# Side-chain substitutions in a minibinder against a DUF4304 protein

The target was a DUF4304 domain-containing protein from Sphingosinithalassobacter, or possibly one domain of it.

Target sequence: MKSVEKNRIKSVARKIGFHDKGDFLVRARSKDIIAGLAIDGAPSSTYVWTFLLPAFDDLEFMHMSLGARVVNLATLEQPLEESLKDAWDAISPIRDAERLIAYLDAEGIGGEYAEWTRFICLIRLGKFDEAEGMLSSVKNLTAASIPQKLKEMDEFKSYGGWAAVQDLLVEWSSRTDQLVSGVPLEL

Starting binder, 65 residues: MKTKNIIIYEGRTIVLEADEDSSLSELIAQAMRQLGEDPDDLEIDPELLALIYDVWFAQAARGAR

Modelled complex:
């Protein structure tokens, strides 16, 4: 039952320009942003979320923790294709690190990954004093990969300051590109 | 399999039973039912959602390893 629903969503999404990466339907890939829709199966229904991820994070996996839940397939009243288009239109303008921070603030998105995302966006934007000001809170984040990423970041910072950390983000971007191989990179 | 994960929201204790395979909407449904709210409602208080995200993300990260 869930696989039939997921395949229906994937089939419709492919027709309107999304690329399948498992349960993630990637629509935009820029130097700063990977974005699209995500399929989320639950006991009562299959849902669709928007997702946005910083392309310069060292991502272990795709996730929708910065997104919003926008479709409930069980109660859907308009055609699925129209719902997916509407969902994409809501986030499609968010294509760089500055707009991603503004989105997180405007939508009140919190949690550990949101805080991590703000932090690396500030570094990406060269707002180093603001990034420095976040270090005391960011060092307390406990999500599985953040401590390891902070350790690598501290090594770069100690050798070459914040400019070296910006270079690390470029290297992280190369690692993350593997999760979205085959999706066209926007200029 | 699943473990109990406690969040505190508006002075209320919510227990989320989660593992690395739990979907985000599954955890939302657990929380909403304990609050007496509609588990299928698309609108979720951002403060509540942030607490649920932290549980979900921690569990999902274990599964990715």
């Amino acid at each position: 039952m869930k696989s039939v629903e997921k395949n229906r969503i994937k089939s419709v999404a492919r027709k309107i320009g999304f690329h399948d990466k498992g349960d993630f339907l990637v629509r935009a890939r820029s130097k700063d942003i990977i974005a699209g829709l995500a399929i989320d199966g639950a006991p009562s229904s299959t849902y669709v979320w928007t997702f946005l991820l910083p392309a310069f994070d060292d991502l272990e996996f795709m996730h929708m923790s910065l997104g919003a839940r926008v479709v409930n397939l069980a109660t859907l009243e308009q055609p699925l294709e129209e719902s997916l288009k509407d969902a994409w239109d809501a986030i499609s303008p968010i294509r760089d690190a500055e707009r991603l921070i503004a989105y997180l603030d405007a939508e009140g998105i919190g949690g550990e990954y949101a805080e991590w995302t703000r932090f690396i966006c500030l570094i990406r934007l060269g707002k180093f004093d603001e990034a420095e000001g976040m270090l005391s809170s960011v060092k307390n984040l406990t999500a599985a990969s953040i401590p390891q990423k902070l350790k690598e970041m501290d090594e770069f910072k100690s050798y070459g300051g914040w400019a070296a950390v910006q270079d690390l983000l470029v290297e992280w971007s190369s690692r993350t590109d593997q999760l979205v191989s085959g999706v066209p990179l926007e200029l | 399999m699943k473990t109990k994960n406690i969040i505190i929201y508006e002075g209320r204790t919510i227990v989320l039973e989660a593992d690395e395979d739990s979907s985000l909407s599954e955890l939302i449904a657990q929380a909403m039912r304990q609050l007496g709210e509609d588990p299928d409602d698309l609108e979720i208080d951002p403060e509540l959602l942030a607490l649920i995200y932290d549980v979900w993300f921690a569990q999902a990260a274990r599964g990715a390893r």

The site spanned target strand residues D40, Y47, W49 and R69 to V71, loop residues including F61, H63, M64 and G110, and helix residues E112 and Y113. The binder met it with two helices and nearby loops. All structures and binding outcomes were computed from models, not measured. Each mutant was built on and compared with the reference, the best design up to that point.

## 1. L24->K

With L24->K in place, predicted binding fell. In the binder's first helix, lysine kept leucine's packing against target W49 and M64 and added a hydrogen bond to the M64 backbone, while binder L42 lost target V71. Placing a charge among nonpolar side chains may have cost more than the bond returned.

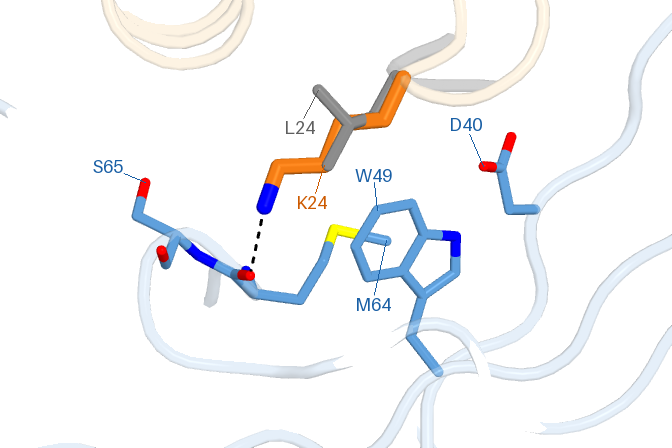
L24->K near target D40, W49, M64 and S65, with the old side chain gray, the new one orange and target residues blue. Only one of the repeated predictions is pictured each time, with dashes for its possible hydrogen bonds; the text counts only contacts that most of the models share.

## 2. I44->F

The I44->F mutant was predicted to bind about as well as the reference. This loop position went from grazing target R69 to resting against it, and binder Y53 gained a hydrogen bond to the target M64 backbone. Binder I28 lost R69, however, so the changes may have canceled.

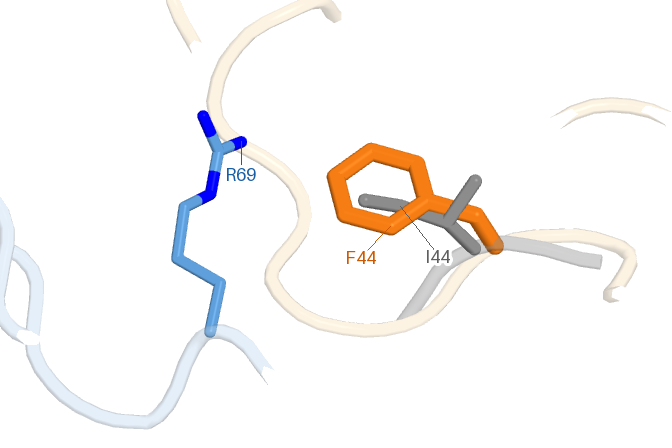
I44->F beside target R69.

## 3. S25->L

S25->L was strongly unfavorable for predicted binding, and no reliable complex emerged. In the first helix, serine had hydrogen-bonded to target D40 and R69 and lain against Y47. Leucine is larger and lacks a hydroxyl, which probably made it a poor fit for this polar niche.

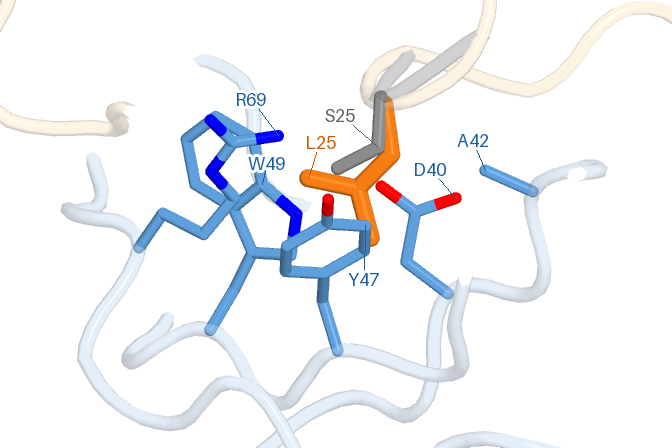
S25->L, laid onto the reference pose, with target D40, Y47, W49 and R69.

## 4. F57->K

For this binder, F57->K severely hindered predicted binding. Phenylalanine, in the second helix, had nestled among target F61, H63, Y113 and A143, whereas the mutant could not be placed with confidence. This largely aromatic patch seemed ill suited to a charged side chain.

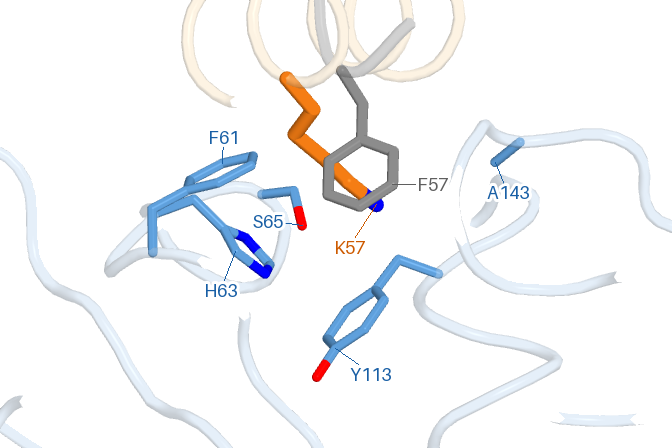
F57->K with target F61, H63, Y113 and A143.

## 5. L49->F

Predicted binding dropped with L49->F. Both side chains met target W49 from the second helix, and binder R65 gained a salt bridge to target E60. But binder Y53 lost target W49 and its hydrogen bond to the G67 backbone, and binder D54 lost target G111. The larger ring may have displaced its neighbors.

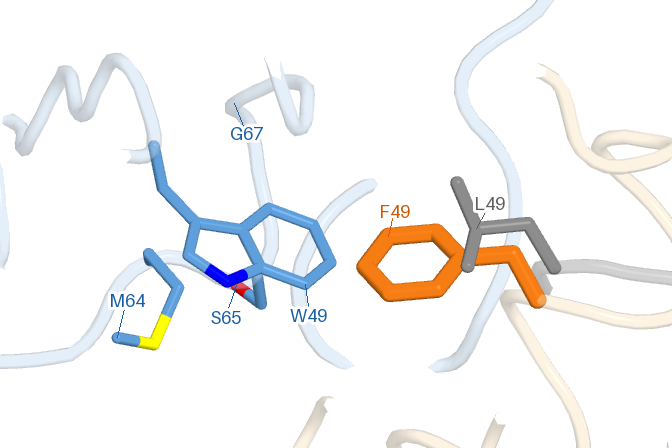
L49->F with target W49, M64, S65 and G67.

## 6. F57->G

The F57->G mutant was a far weaker predicted binder than the reference, and its position on the target was uncertain. Glycine left no side chain to cover target F61, H63, Y113 and A143, and may also have destabilized the helix.

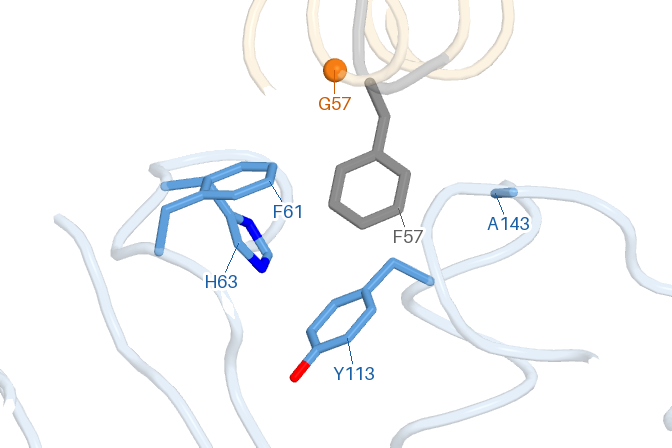
F57->G with target F61, H63, Y113 and A143.

## 7. S23->G

S23->G was favorable for predicted binding, and the mutant became the reference. The loop serine had hydrogen-bonded to target D40 and the G41 backbone, which glycine only brushed. Instead, the backbone of binder L24 bonded to target D40, suggesting that removing the side chain let the start of the helix settle against the aspartate.

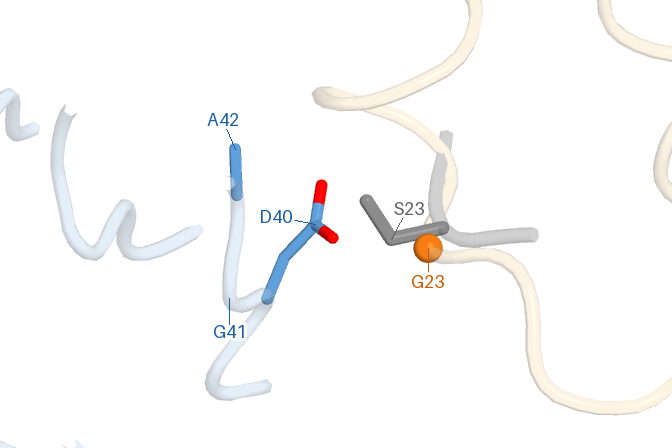
S23->G with target D40, G41 and A42.

## 8. Q59->E

Q59->E was binding-neutral in the model and was not retained. Neither side chain made lasting target contact from this second-helix position, which may explain why the charge was tolerated. Binder L42 picked up target N72 without evident benefit.

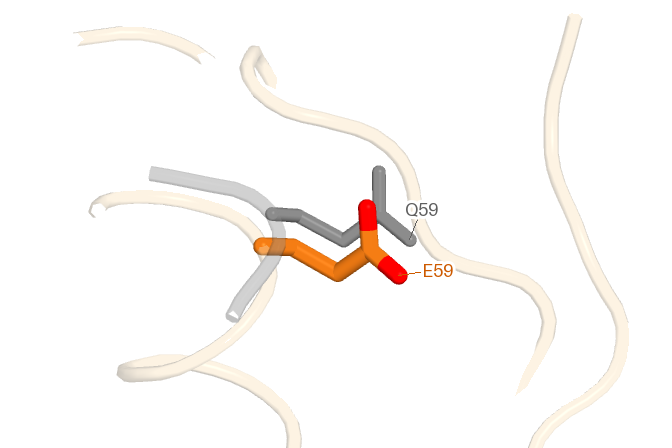
Q59->E, with no target residue near enough to draw.

## 9. L24->A/A50->G/A60->R

With L24->A/A50->G/A60->R in place, predicted binding rose, and all three were carried forward. Binder A24 gave up target D40, W49 and M64, G50 only skimmed target G110 and G111, and R60 lay against target F61 as alanine had. Binder W56 traded target M64 for F61, binder F57 gained target S65, and binder A61 and A64 left F61.

Arginine's long chain could cover more of the F61 ring, but the contacts did not clearly explain the gain, and no substitution was tested alone.

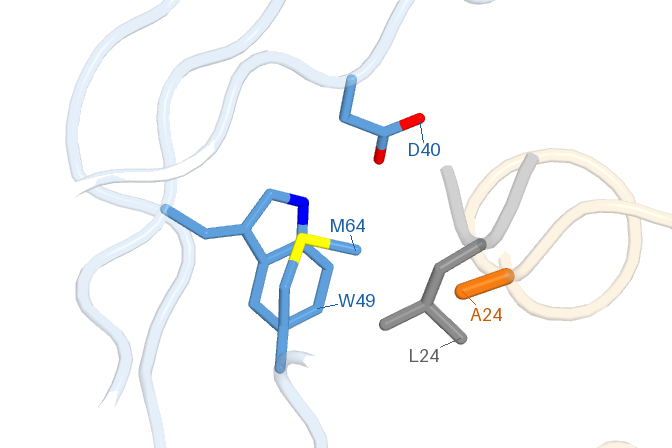
L24->A with target D40, W49 and M64.

## 10. D41->P/Y53->Q/F57->Y

The D41->P/Y53->Q/F57->Y mutant was predicted to bind more weakly than the reference. In the loop, binder P41 preserved the backbone hydrogen bond to target R69. Binder Q53 kept target W49 but exchanged packing on M64 and S65 for a hydrogen bond to the M64 backbone. Binder Y57 also lost S65, and binder L42 lost target Y47. Poorer packing may have contributed, though the three effects could not be separated here.

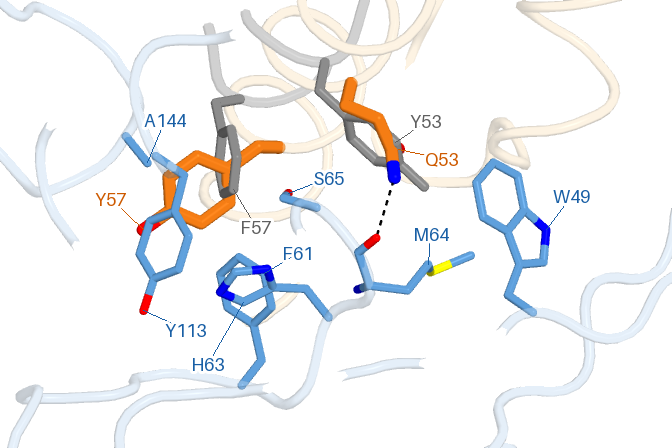
F57->Y and Y53->Q with target W49, F61, H63, M64, S65 and Y113.

## 11. L42->D/I44->W/Y53->T

L42->D/I44->W/Y53->T was highly unfavorable for predicted binding. Binder L42 had fitted against target Y47, R69, V70, V71 and N72, whereas aspartate made only a salt bridge to R69. Binder W44 leaned on R69, and T53 lost target W49 and M64 and scarcely reached S65. Hydrogen bonds from binder D40 to target S44 and from binder D41 to target R69 also disappeared. The new contacts apparently could not replace so much packing and hydrogen bonding.

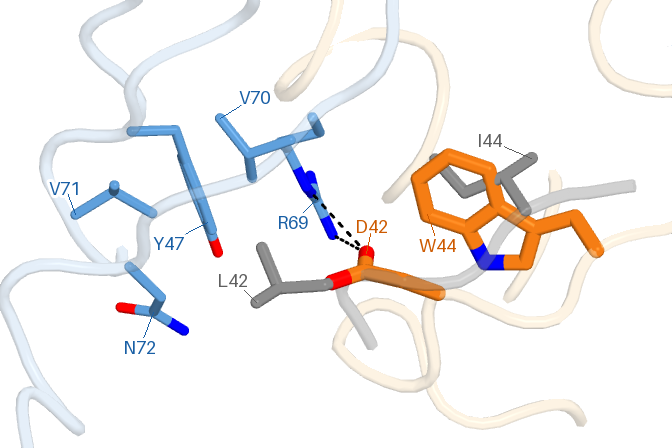
L42->D and I44->W with target Y47, R69, V70, V71 and N72.

## 12. F57->Y

On its own, F57->Y hindered predicted binding. Tyrosine kept target F61, Y113, A143 and A144 but lost H63 and S65, and new contacts from binder A61 and A64 did not compensate. The hydroxyl may have been awkward to accommodate, which could also account for part of the decline in mutant 10.

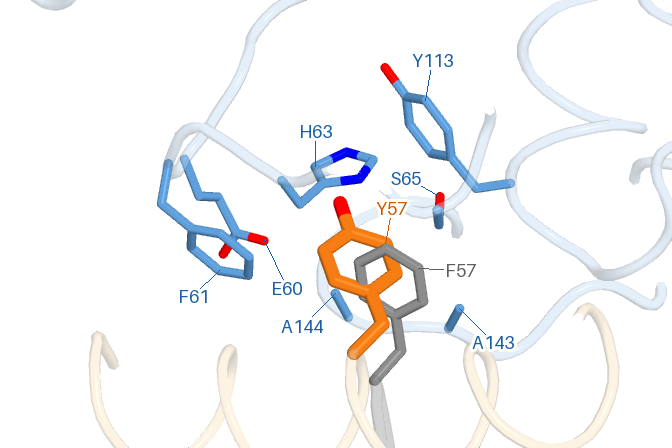
F57->Y with target F61, H63, S65, Y113, A143 and A144.

## 13. P46->L

Predicted binding declined with P46->L. In the second helix, proline and leucine both sat against target G108, so the contacts did not explain the difference.

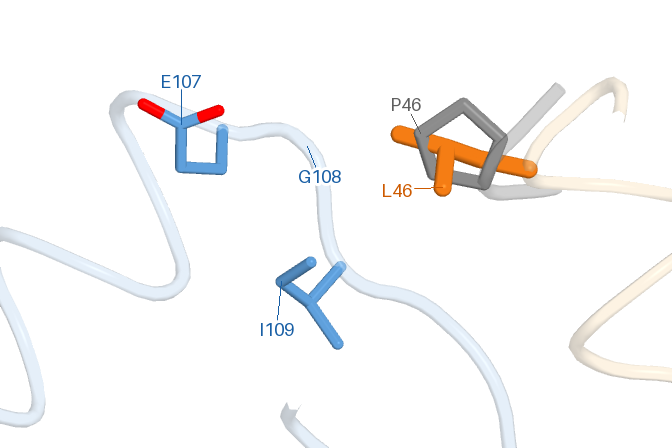
P46->L with target E107, G108 and I109.

## 14. D54->S

The D54->S mutant was a weaker predicted binder than the reference. Despite their like charges, the second-helix aspartate had lain against target E112 and hydrogen-bonded to its backbone. The shorter serine made no persistent contact, suggesting that these interactions outweighed the repulsion.

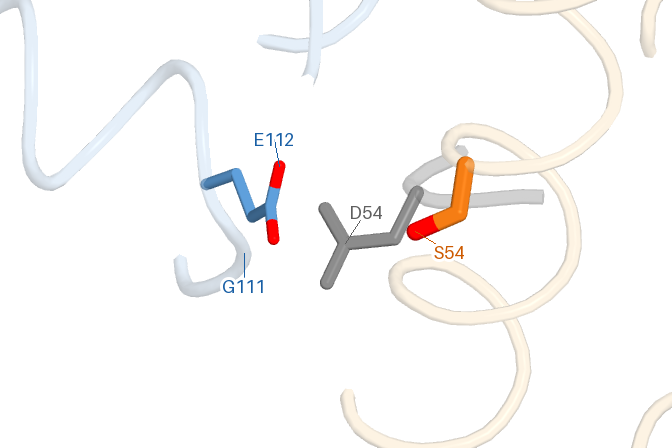
D54->S with target G111 and E112.

## 15. P46->N/G50->A/F57->L

P46->N/G50->A/F57->L was favorable for predicted binding and gave the new reference. Binder N46 kept target G108 and added hydrogen bonds to the E107 and G108 backbone, a natural role for an amide. The restored binder A50 again met target G110, while L57 retained only target F61 and H63. Elsewhere, binder A24 gained a backbone hydrogen bond to target D40, binder A61 reached target A144, and binder A64 regained F61. No single substitution could be credited, but position 57 evidently did not require a ring.

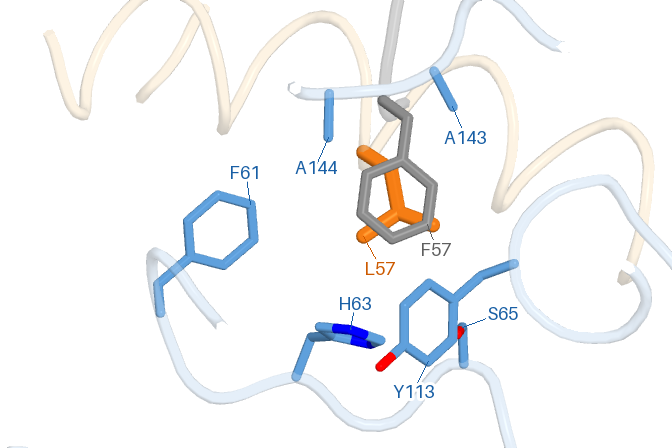
F57->L with target F61, H63, S65, Y113, A143 and A144.

## 16. E37->L/N46->P/L57->F

For this binder, E37->L/N46->P/L57->F hindered predicted binding. Loop position 37 stayed clear of the target, and proline forfeited the hydrogen bonds to target E107 and G108. Binder F57 regained target S65, Y113 and A144, and binder P39 gained a backbone hydrogen bond to target R69, but binder A61 and A64 lost their contacts. The result was consistent with a benefit from N46, L57 or both, although E37->L was not isolated.

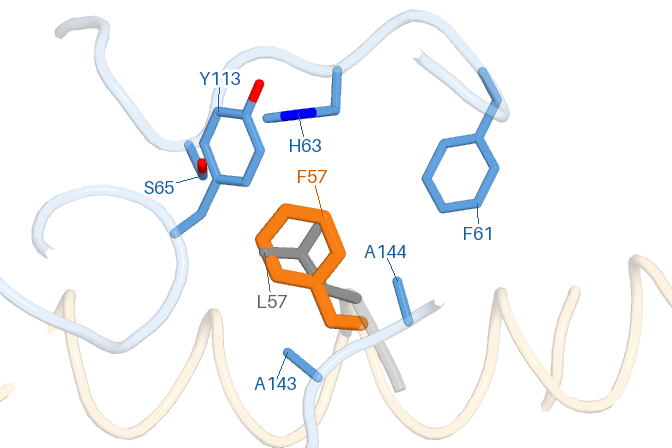
L57->F with target F61, H63, S65, Y113, A143 and A144.

## 17. S25->D/L42->S/A50->E

With S25->D/L42->S/A50->E in place, predicted binding fell sharply, and the model found no dependable binding arrangement. Judging from the reference, binder D25 would put negative charge beside target D40, S42 would give up packing on target Y47 and R69 to N72, and E50 might crowd target G110. Any of these could have contributed.

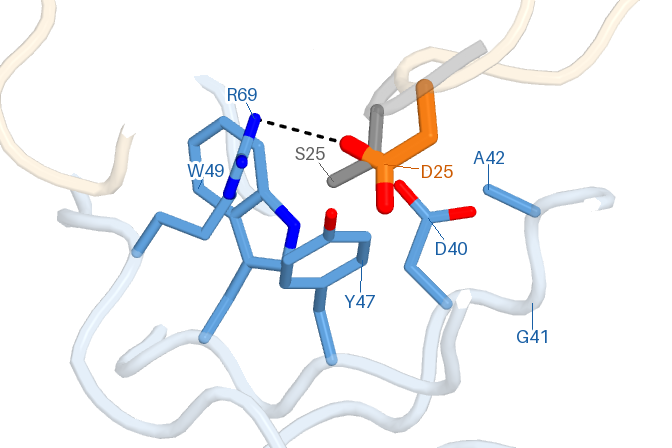
S25->D with target D40, Y47, W49 and R69.

## Final design and target preferences

Mutant 15 was the best design, with a confidently modeled interface and far better predicted binding than the start. It carried S23->G/L24->A/P46->N/F57->L/A60->R, with position 50 back to alanine.

Final sequence: MKTKNIIIYEGRTIVLEADEDSGASELIAQAMRQLGEDPDDLEIDNELLALIYDVWLAQRARGAR

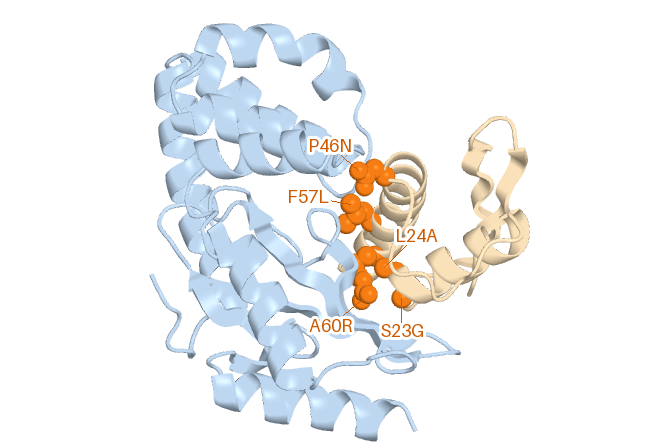
The final complex, with the target pale blue, the binder pale orange and side chains that differ from the start as orange spheres.

Around target D40, Y47 and R69, the predictions favored a small hydrogen-bonding serine at binder position 25, with glycine at 23. Binder D40 and the D41 backbone supplied further hydrogen bonds. Binder I28, L42, L49 and Y53 covered target W49 and the surface around it and R69, although the support for L42 and Y53 came from combined substitutions and I28 was never varied.

Along the second helix, the predictions favored a nonpolar leucine or phenylalanine at 57 against target F61 and H63, and aspartate at 54 to reach the target E112 backbone. The best design also placed an amide at 46 beside the target E107 and G108 backbone, a small residue at 50 opposite target G110, and arginine at 60 against target F61, each tested only in combination.

The predictions argued against lysine at binder position 24, leucine at 25 or 46, phenylalanine at 49, serine at 54, and lysine, glycine or tyrosine at 57. Added hydrogen bonds or salt bridges did not ensure better predicted binding when nearby packing was lost.